The starting design was a 79-residue minibinder that lay against a HAD family hydrolase from Xanthomonadales, on a site made mostly of loops. Every structure here was predicted and every verdict on binding inferred from it; nothing was measured.

Target sequence: MTSGLPAVRAPFRDPSAGLGAQPVGAPARALFLDRDGIINIDHGYVHRPESTELVPGIVELVASARDLGYLPIVVTNQAGIGRGLYSEDEFLAYTAWLHRYFRDAGAPLVATYYCPHHPVAGRGEYLVQCGCRKPAPGMFLRAISEYSLDARTSAMIGDKQSDIEAGRAAGVDNVLLAGSNDVKDISLAWLAGINGGSR

Starting binder: QYPILSDAEKERLIDFLVPLMLAPGDTSGMSKMELYFKSQFNAAKAATGKPAREVIAALLARLENEDVYDLYQDALRRQ

Here is the predicted structure of the unmutated complex.
Amino acid sequence: MTSGLPAVRAPFRDPSAGLGAQPVGAPARALFLDRDGIINIDHGYVHRPESTELVPGIVELVASARDLGYLPIVVTNQAGIGRGLYSEDEFLAYTAWLHRYFRDAGAPLVATYYCPHHPVAGRGEYLVQCGCRKPAPGMFLRAISEYSLDARTSAMIGDKQSDIEAGRAAGVDNVLLAGSNDVKDISLAWLAGINGGSR
Amino acid sequence: QYPILSDAEKERLIDFLVPLMLAPGDTSGMSKMELYFKSQFNAAKAATGKPAREVIAALLARLENEDVYDLYQDALRRQ
């Protein structure tokens, strides 16, 4: 049944994002982040800088994750593309702006993986039950392969059960279901706690 | 373009969905989103055996906010 399914989209990669404080000799690990609800407040189909309200504490969380040796990688369902509300090019231009904002704030994001499909509301080629739309793990699996990540020591923070399921299906065991009000206090403390149990 | 449903609106949506998900047979008049949700409901109900309200609440928690909003708009149109 996977023949004929669209490939997972190539991510936006931030060429200026360094790898941060990676432990020498340790496998690479990611902090996977949902975008809407975790990075930005979900005001609905956010795809322009003037519509963007960042979740309080997210810049600090990303900076701390980098200091702990995680690669911050965004994984996001973007069915606004498939619904025809904005194009992939518009989304990628917005994503470049968001990455630049985080880089300038000292908290570089490494990449953004996205799914433009919707199984019901998609238009044309976007109308498909794909392998990338969360809770399917395709975006995570592609990131794990491309960055040679150890999924078991990687982490995921999302605000929907589908985020948690997608991460777990890709082998990411350290998962946190968090609302936007939780990012500042709970998510940072959680990330520091799981780091202490690993080498 | 899609408001986040309040707790009261989510409960109202669950109230709308329970009889729709439990109706035997005839799916005439259901939107594409409602049919998609019903297929997920049938699978989850069979797998868990939990009460319909609980299954519906869990599925809504998995959906993106725009999908929940579509379902709510469909339910209002049935009024």
């Amino acid at each position: 049944m996977t023949s004929g399914l669209p490939a997972v989209r190539a991510p936006f990669r931030d060429p200026s994002a360094g790898l941060g404080a990676q432990p020498v000799g340790a496998p690479a690990r990611a902090l996977f982040l949902d975008r809407d609800g975790i990075i930005n407040i979900d005001h609905g189909y956010v795809h322009r800088p003037e519509s963007t309200e960042l979740v309080p504490g997210i810049v600090e969380l990303v900076a701390s994750a980098r200091d702990l040796g995680y690669l911050p990688i965004v994984v996001t369902n973007q069915a606004g593309i498939g619904r025809g509300l904005y194009s992939e090019d518009e989304f990628l231009a917005y994503t470049a702006w968001l990455h630049r904002y985080f880089r300038d704030a000292g908290a570089p994001l490494v990449a953004t993986y996205y799914c433009p499909h919707h199984p019901v509301a998609g238009r044309g080629e976007y109308l498909v039950q794909c392998g990338c739309r969360k809770p399917a793990p395709g975006m995570f699996l592609r990131a794990i392969s491309e960055y040679s990540l150890d999924a078991r020591t990687s982490a995921m923070i999302g605000d929907k059960q589908s985020d948690i399921e997608a991460g777990r299906a890709a082998g990411v065991d350290n998962v946190l279901l968090a609302g936007s009000n939780d990012v500042k206090d709970i998510s940072l403390a959680w990330l520091a706690g799981i780091n202490g149990g690993s080498r | 373009q899609y408001p986040i449903l309040s707790d009261a609106e989510k409960e109202r949506l669950i109230d709308f969905l329970v009889p729709l998900m439990l109706a035997p047979g005839d799916t005439s008049g259901m939107s594409k989103m409602e049919l998609y949700f019903k297929s997920q409901f049938n699978a989850a109900k069979a797998a868990t055996g939990k009460p319909a309200r609980e299954v519906i609440a869990a599925l809504l928690a998995r959906l993106e906010n725009e999908d929940v909003y579509d379902l709510y708009q469909d339910a209002l149109r049935r009024q």

The binder's N-terminal Gln1 and Tyr2 rested on the target's Asp42–Tyr45 loop, and its Tyr36 on the target's Pro119 and Val120. Most other contacts came from binder residues 61 to 70, which ran from the third helix through a short loop into the fourth. This largely polar stretch met the target's Asp42, Tyr45, Asn77, Arg83, His118, Arg133 and the Lys160–Glu165 region.

The first candidate put phenylalanine in place of Asp70, and the predicted effect was strongly negative. In the binder's fourth helix, the aspartate had formed a salt bridge with the target's Arg83. The ring could only lie against that arginine, apparently a poor substitute for an opposite charge.

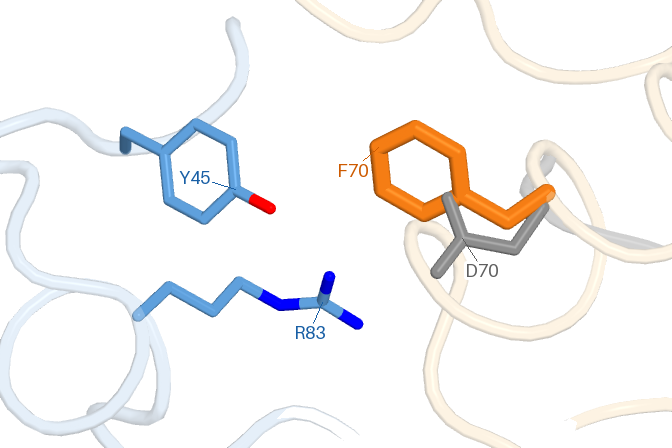
Phenylalanine in place of Asp70 near the target's Tyr45 and Arg83, with the old side chain gray, the new one orange and target residues blue. Each close-up shows one of several predicted models, with close polar atoms joined by dashes; the description keeps to bonds found in a majority of the models.

Serine in place of Pro51, together with aspartate in place of Glu66, improved predicted binding. Loop position 51 had no stable contact with the target either way. In the fourth helix, Glu66 had merely rested on the target's Tyr45, whereas the shorter aspartate also hydrogen-bonded to it and formed a salt bridge with the target's Arg83. A better-placed carboxylate is a plausible explanation, though the swaps were not separated. Both were carried forward, and this design became the incumbent, the best so far.

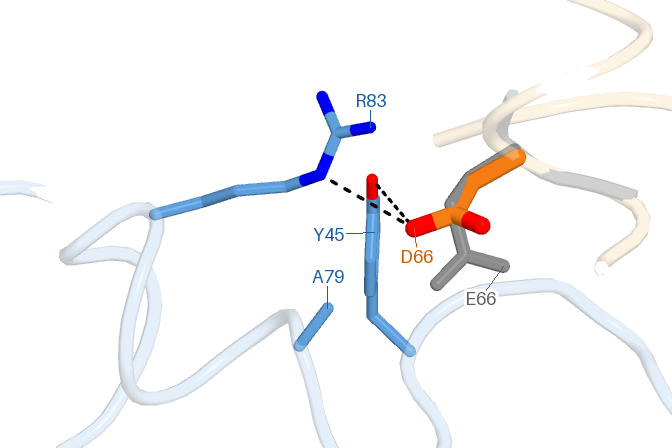
Aspartate in place of Glu66, with the target's Tyr45, Ala79 and Arg83.

Glutamate in place of Arg62 and histidine in place of Asn65 were jointly predicted to be very harmful. Reversing the charge at the end of the third helix removed a salt bridge to the target's Glu165. Histidine kept the asparagine's hydrogen bond to the target's Asp42 but not the one to Lys160, and the binder's Tyr2 lost its hold on Asp42. Either swap could have been responsible.

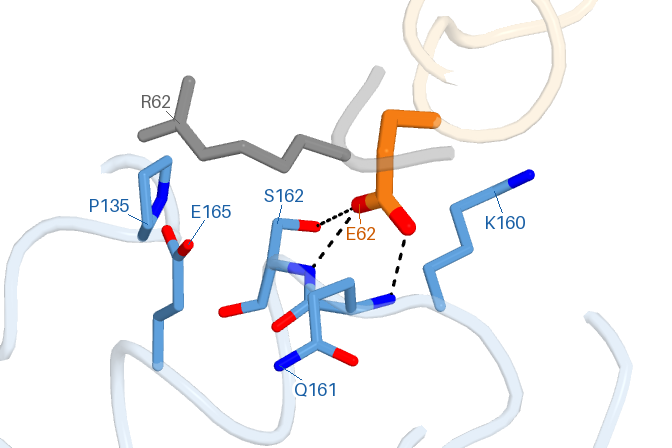
Glutamate in place of Arg62, with the target's Pro135, Lys160, Gln161, Ser162 and Glu165.

With valine in place of Asp66, predicted binding was sharply reduced. Valine still touched the target's Tyr45, but had no polar group to bond with it or with Arg83. The binder's Tyr2 also came away from the target's Asp42, so the damage may have spread beyond the swapped position.

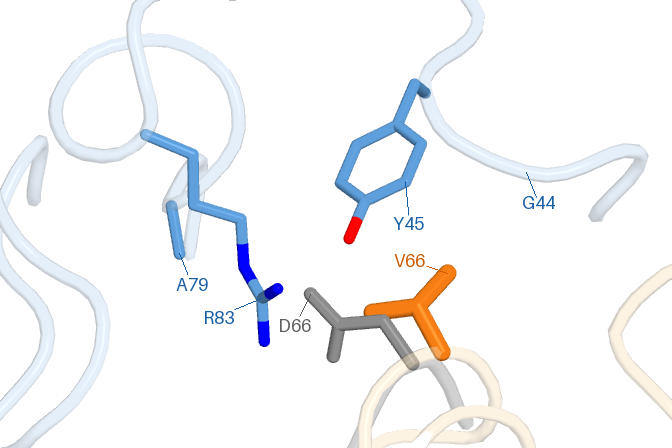
Valine in place of Asp66, with the target's Gly44, Tyr45, Ala79 and Arg83.

Arginine in place of Ile4 had a negative predicted effect. This residue of the binder's N-terminal loop had only grazed the target's Asp42, and arginine found no lasting partner despite that nearby acid. So small a change in contacts does not explain the loss.

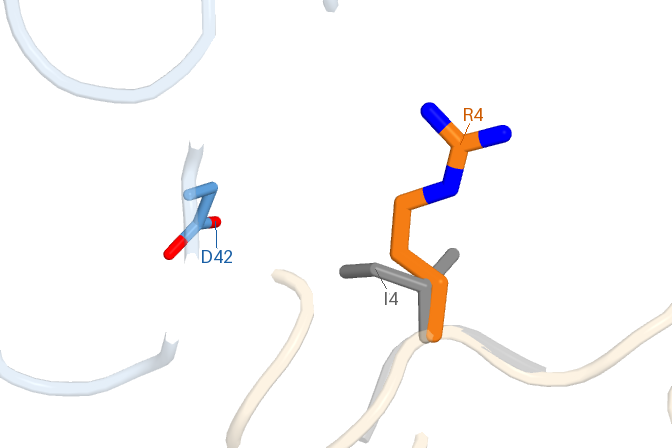
Arginine in place of Ile4, with the target's Asp42.

Arginine in place of Pro3 was predicted to be helpful. Neither residue engaged the target consistently, but the binder's Gln1 gained a hydrogen bond to the backbone of the target's His43. Removing proline's rigid ring may have let the terminus settle more comfortably. The incumbent now carried Arg3 as well.

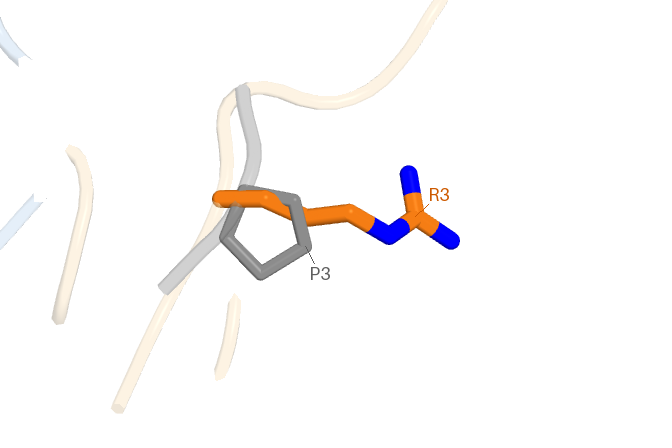
Arginine in place of Pro3, with no target residue close enough to be drawn.

For tryptophan in place of Asp66, the predicted effect was heavily negative. The indole lay against the target's Tyr45 and Arg83 without the aspartate's hydrogen bond or salt bridge, and the binder's Ala61 lost its backbone bond to the target's Gln161. Taken with valine and glutamate, this suggested that the position suited a short acid better than added length or hydrophobic bulk.

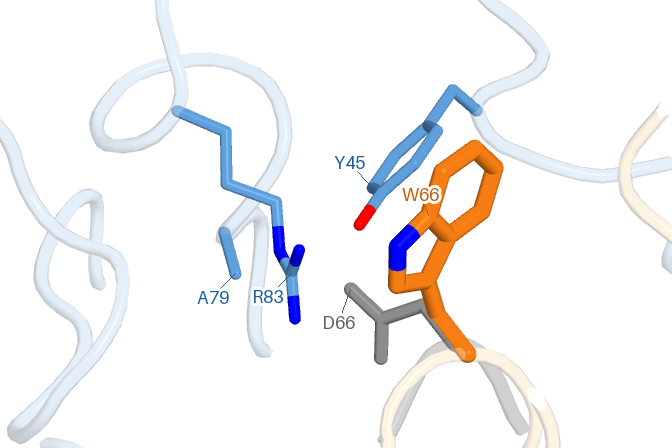
Tryptophan in place of Asp66, with the target's Tyr45, Ala79 and Arg83.

Serine in place of Asp67 left predicted binding essentially unchanged. It kept a hydrogen bond to the target's His118 but gave up the salt bridges to Arg83 and Arg133, while the binder's Glu64 gained a hydrogen bond to the target's Ser162. Perhaps the neighbouring binder acids, Asp66 and Asp70, were enough for Arg83. The incumbent kept Asp67.

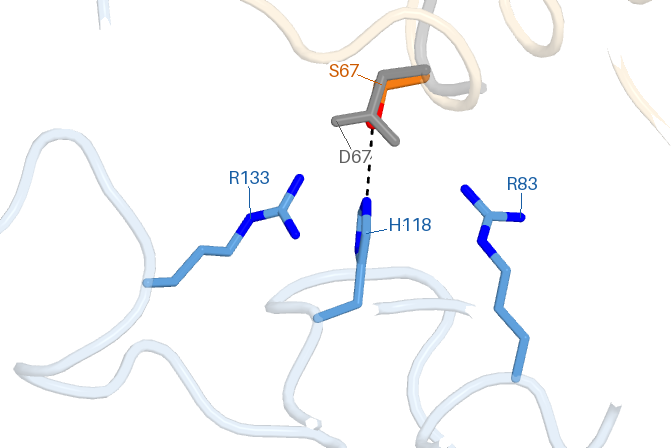
Serine in place of Asp67, with the target's Arg83, His118 and Arg133.

Predicted binding was reduced by aspartate in place of Tyr2. The tyrosine had hydrogen-bonded to the target's Asp42 and nestled against that residue, Gly44 and Tyr45. Aspartate merely brushed the target's His43, presumably lacking the reach and surface to cover this loop.

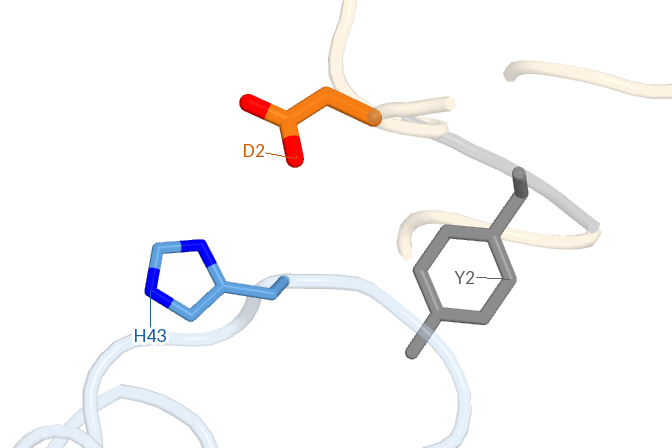
Aspartate in place of Tyr2 near the target's His43, with the old binder laid onto the new pose.

A candidate with leucine in place of Tyr2 and tyrosine in place of Asn65 was predicted to be severely harmful. Leucine touched the target's Asp42 and Gly44 but could not hydrogen-bond. The new tyrosine hardly met the target's Asp42 and Lys160, both of which the small amide had bonded. Backbone hydrogen bonds from the binder's Ala61 and Arg62 went too, and the loss cannot be assigned to one swap.

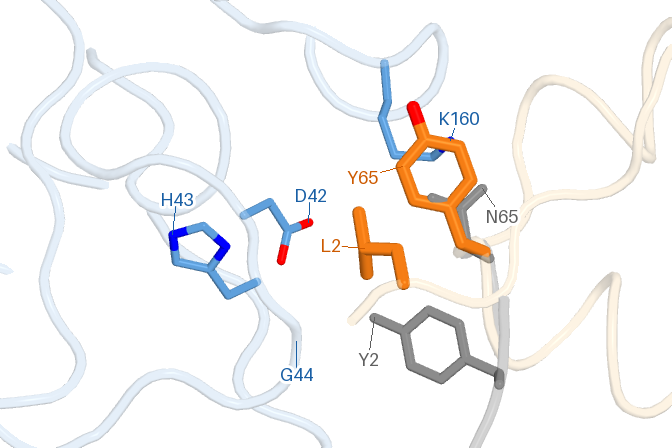
Leucine in place of Tyr2 and tyrosine in place of Asn65 near the target's Asp42, His43, Gly44 and Lys160, with the old binder laid onto the new pose.

Aspartate in place of Glu64 had a positive predicted effect. From the loop between the binder's third and fourth helices, glutamate had hydrogen-bonded to the target's Asn77. Aspartate preserved that bond and added a salt bridge to the target's Arg133, so the shorter side chain probably positioned the same charge better. The swap joined the incumbent.

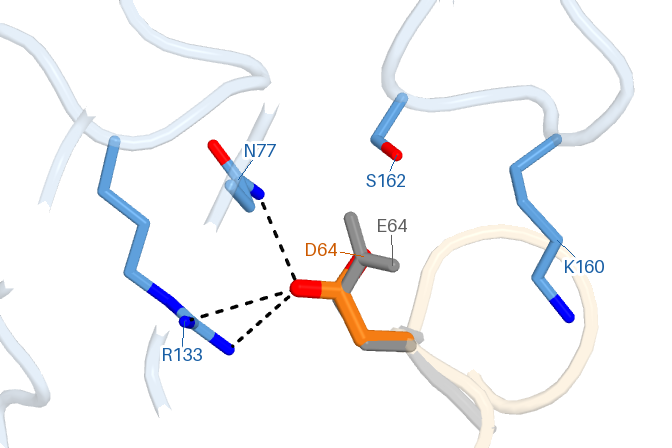
Aspartate in place of Glu64, with the target's Asn77, Arg133, Lys160 and Ser162.

Alanine in place of both Gln1 and Tyr2 greatly reduced predicted binding. Gln1 had been hydrogen-bonding to the backbone of the target's His43 and Gly44. Those bonds vanished, as did the tyrosine's bond to Asp42, leaving only light contact with the loop. Further away, the binder's Asp64 lost its bond to the target's Asn77.

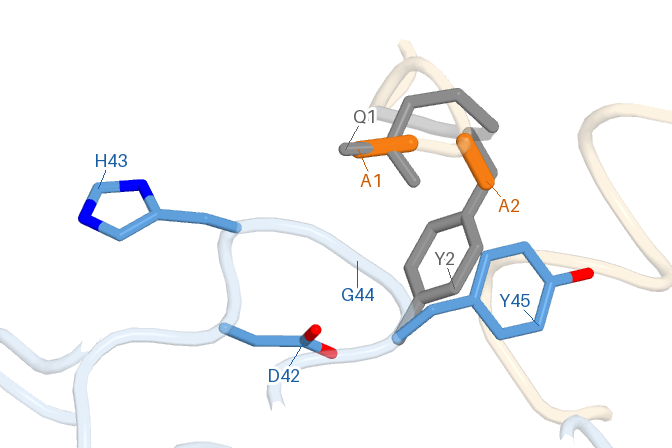
Alanine in place of Gln1 and Tyr2, with the target's Asp42, His43, Gly44 and Tyr45.

Methionine in place of Gln1 was predicted to be harmless, though no gain. It traded the hydrogen bonds to the target's backbone for packing against Gly44 and Tyr45. Those bonds therefore seemed replaceable, at least by another long side chain. Gln1 stayed in the incumbent.

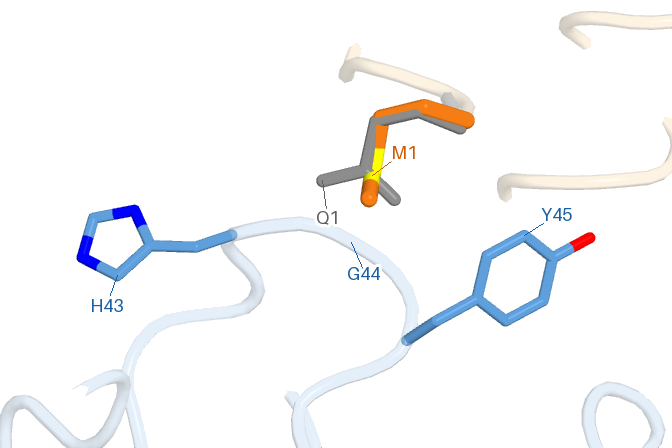
Methionine in place of Gln1, with the target's His43, Gly44 and Tyr45.

Threonine in place of Tyr2 gave a large negative predicted effect. It held no consistent contact, and the binder's Gln1 lost its bond to the target's Gly44. A hydroxyl seemed of little use without the ring that carried it out to the target's Asp42.

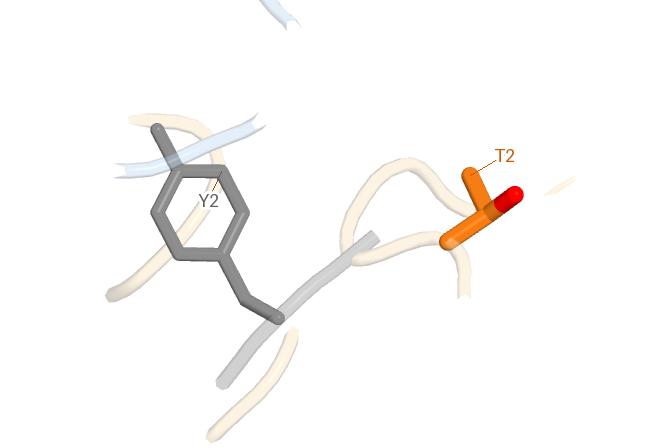
Threonine in place of Tyr2, with the old binder laid onto the new pose and no target residue close enough to be drawn.

With isoleucine in place of Tyr2, predicted binding was much reduced. Isoleucine sat against the target's Gly44 and Tyr45 but missed Asp42, and the binder's Gln1 again lost its bond to Gly44. Every replacement at position 2 had dropped the hydrogen bond to Asp42, suggesting that tyrosine's value lay in providing that bond and a broad packing surface together.

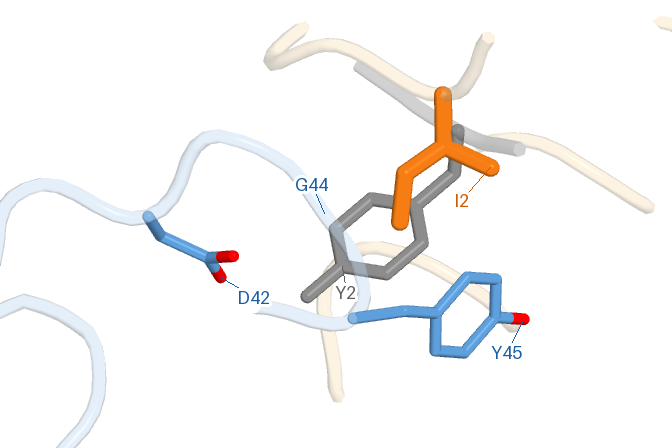
Isoleucine in place of Tyr2, with the target's Asp42, Gly44 and Tyr45.

Lysine in place of Arg62 made no real difference to predicted binding. It retained both the salt bridge to the target's Glu165 and the backbone hydrogen bond to Ser162, so either long, positive side chain appeared to serve. The incumbent kept Arg62.

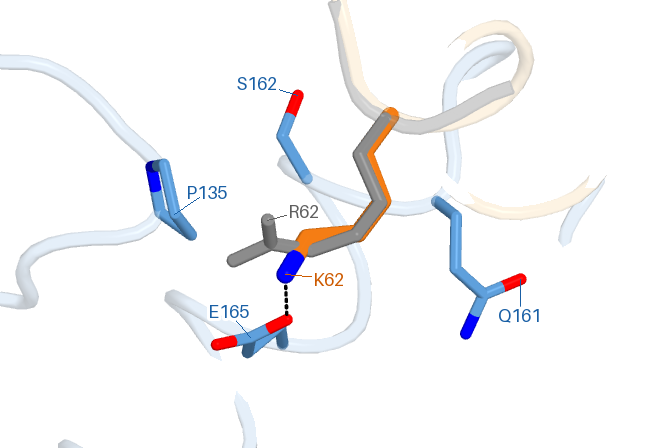
Lysine in place of Arg62, with the target's Pro135, Gln161, Ser162 and Glu165.

The best design overall carried Arg3, Ser51, Asp64 and Asp66. Its predicted binding was greatly improved over the start, and its interface was modelled with confidence.

Final binder: QYRILSDAEKERLIDFLVPLMLAPGDTSGMSKMELYFKSQFNAAKAATGKSAREVIAALLARLDNDDVYDLYQDALRRQ

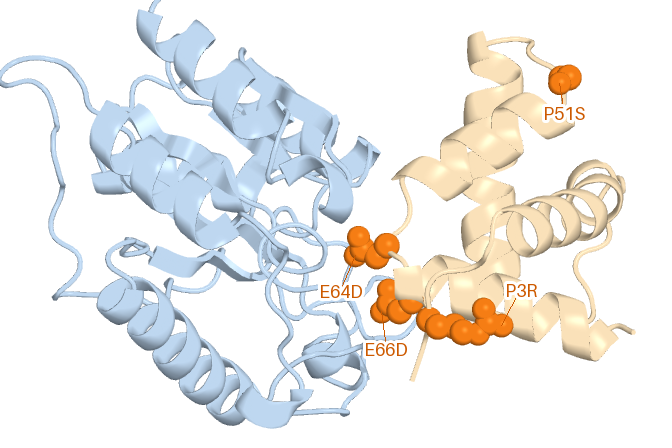
The whole final complex, with the target pale blue, the binder pale orange and the side chains that differ from the start as orange spheres.

For this target, the predictions favor tyrosine at binder position 2, covering the target's Asp42–Tyr45 loop, and short acids at 64, 66 and 70, facing the target's Asn77, Arg133, Tyr45 and Arg83. They support arginine or lysine at 62, opposite the target's Glu165, and arginine over proline at 3. Asn65 looks worth keeping between the target's Asp42 and Lys160, although it was never changed alone, and the binder's Met33 and Tyr36 supplied untested packing around the target's Val120. Position 1 tolerated methionine and position 67 serine. The predictions argue against hydrophobic residues at 66 or 70, arginine at 4, and small or aliphatic substitutes for Tyr2.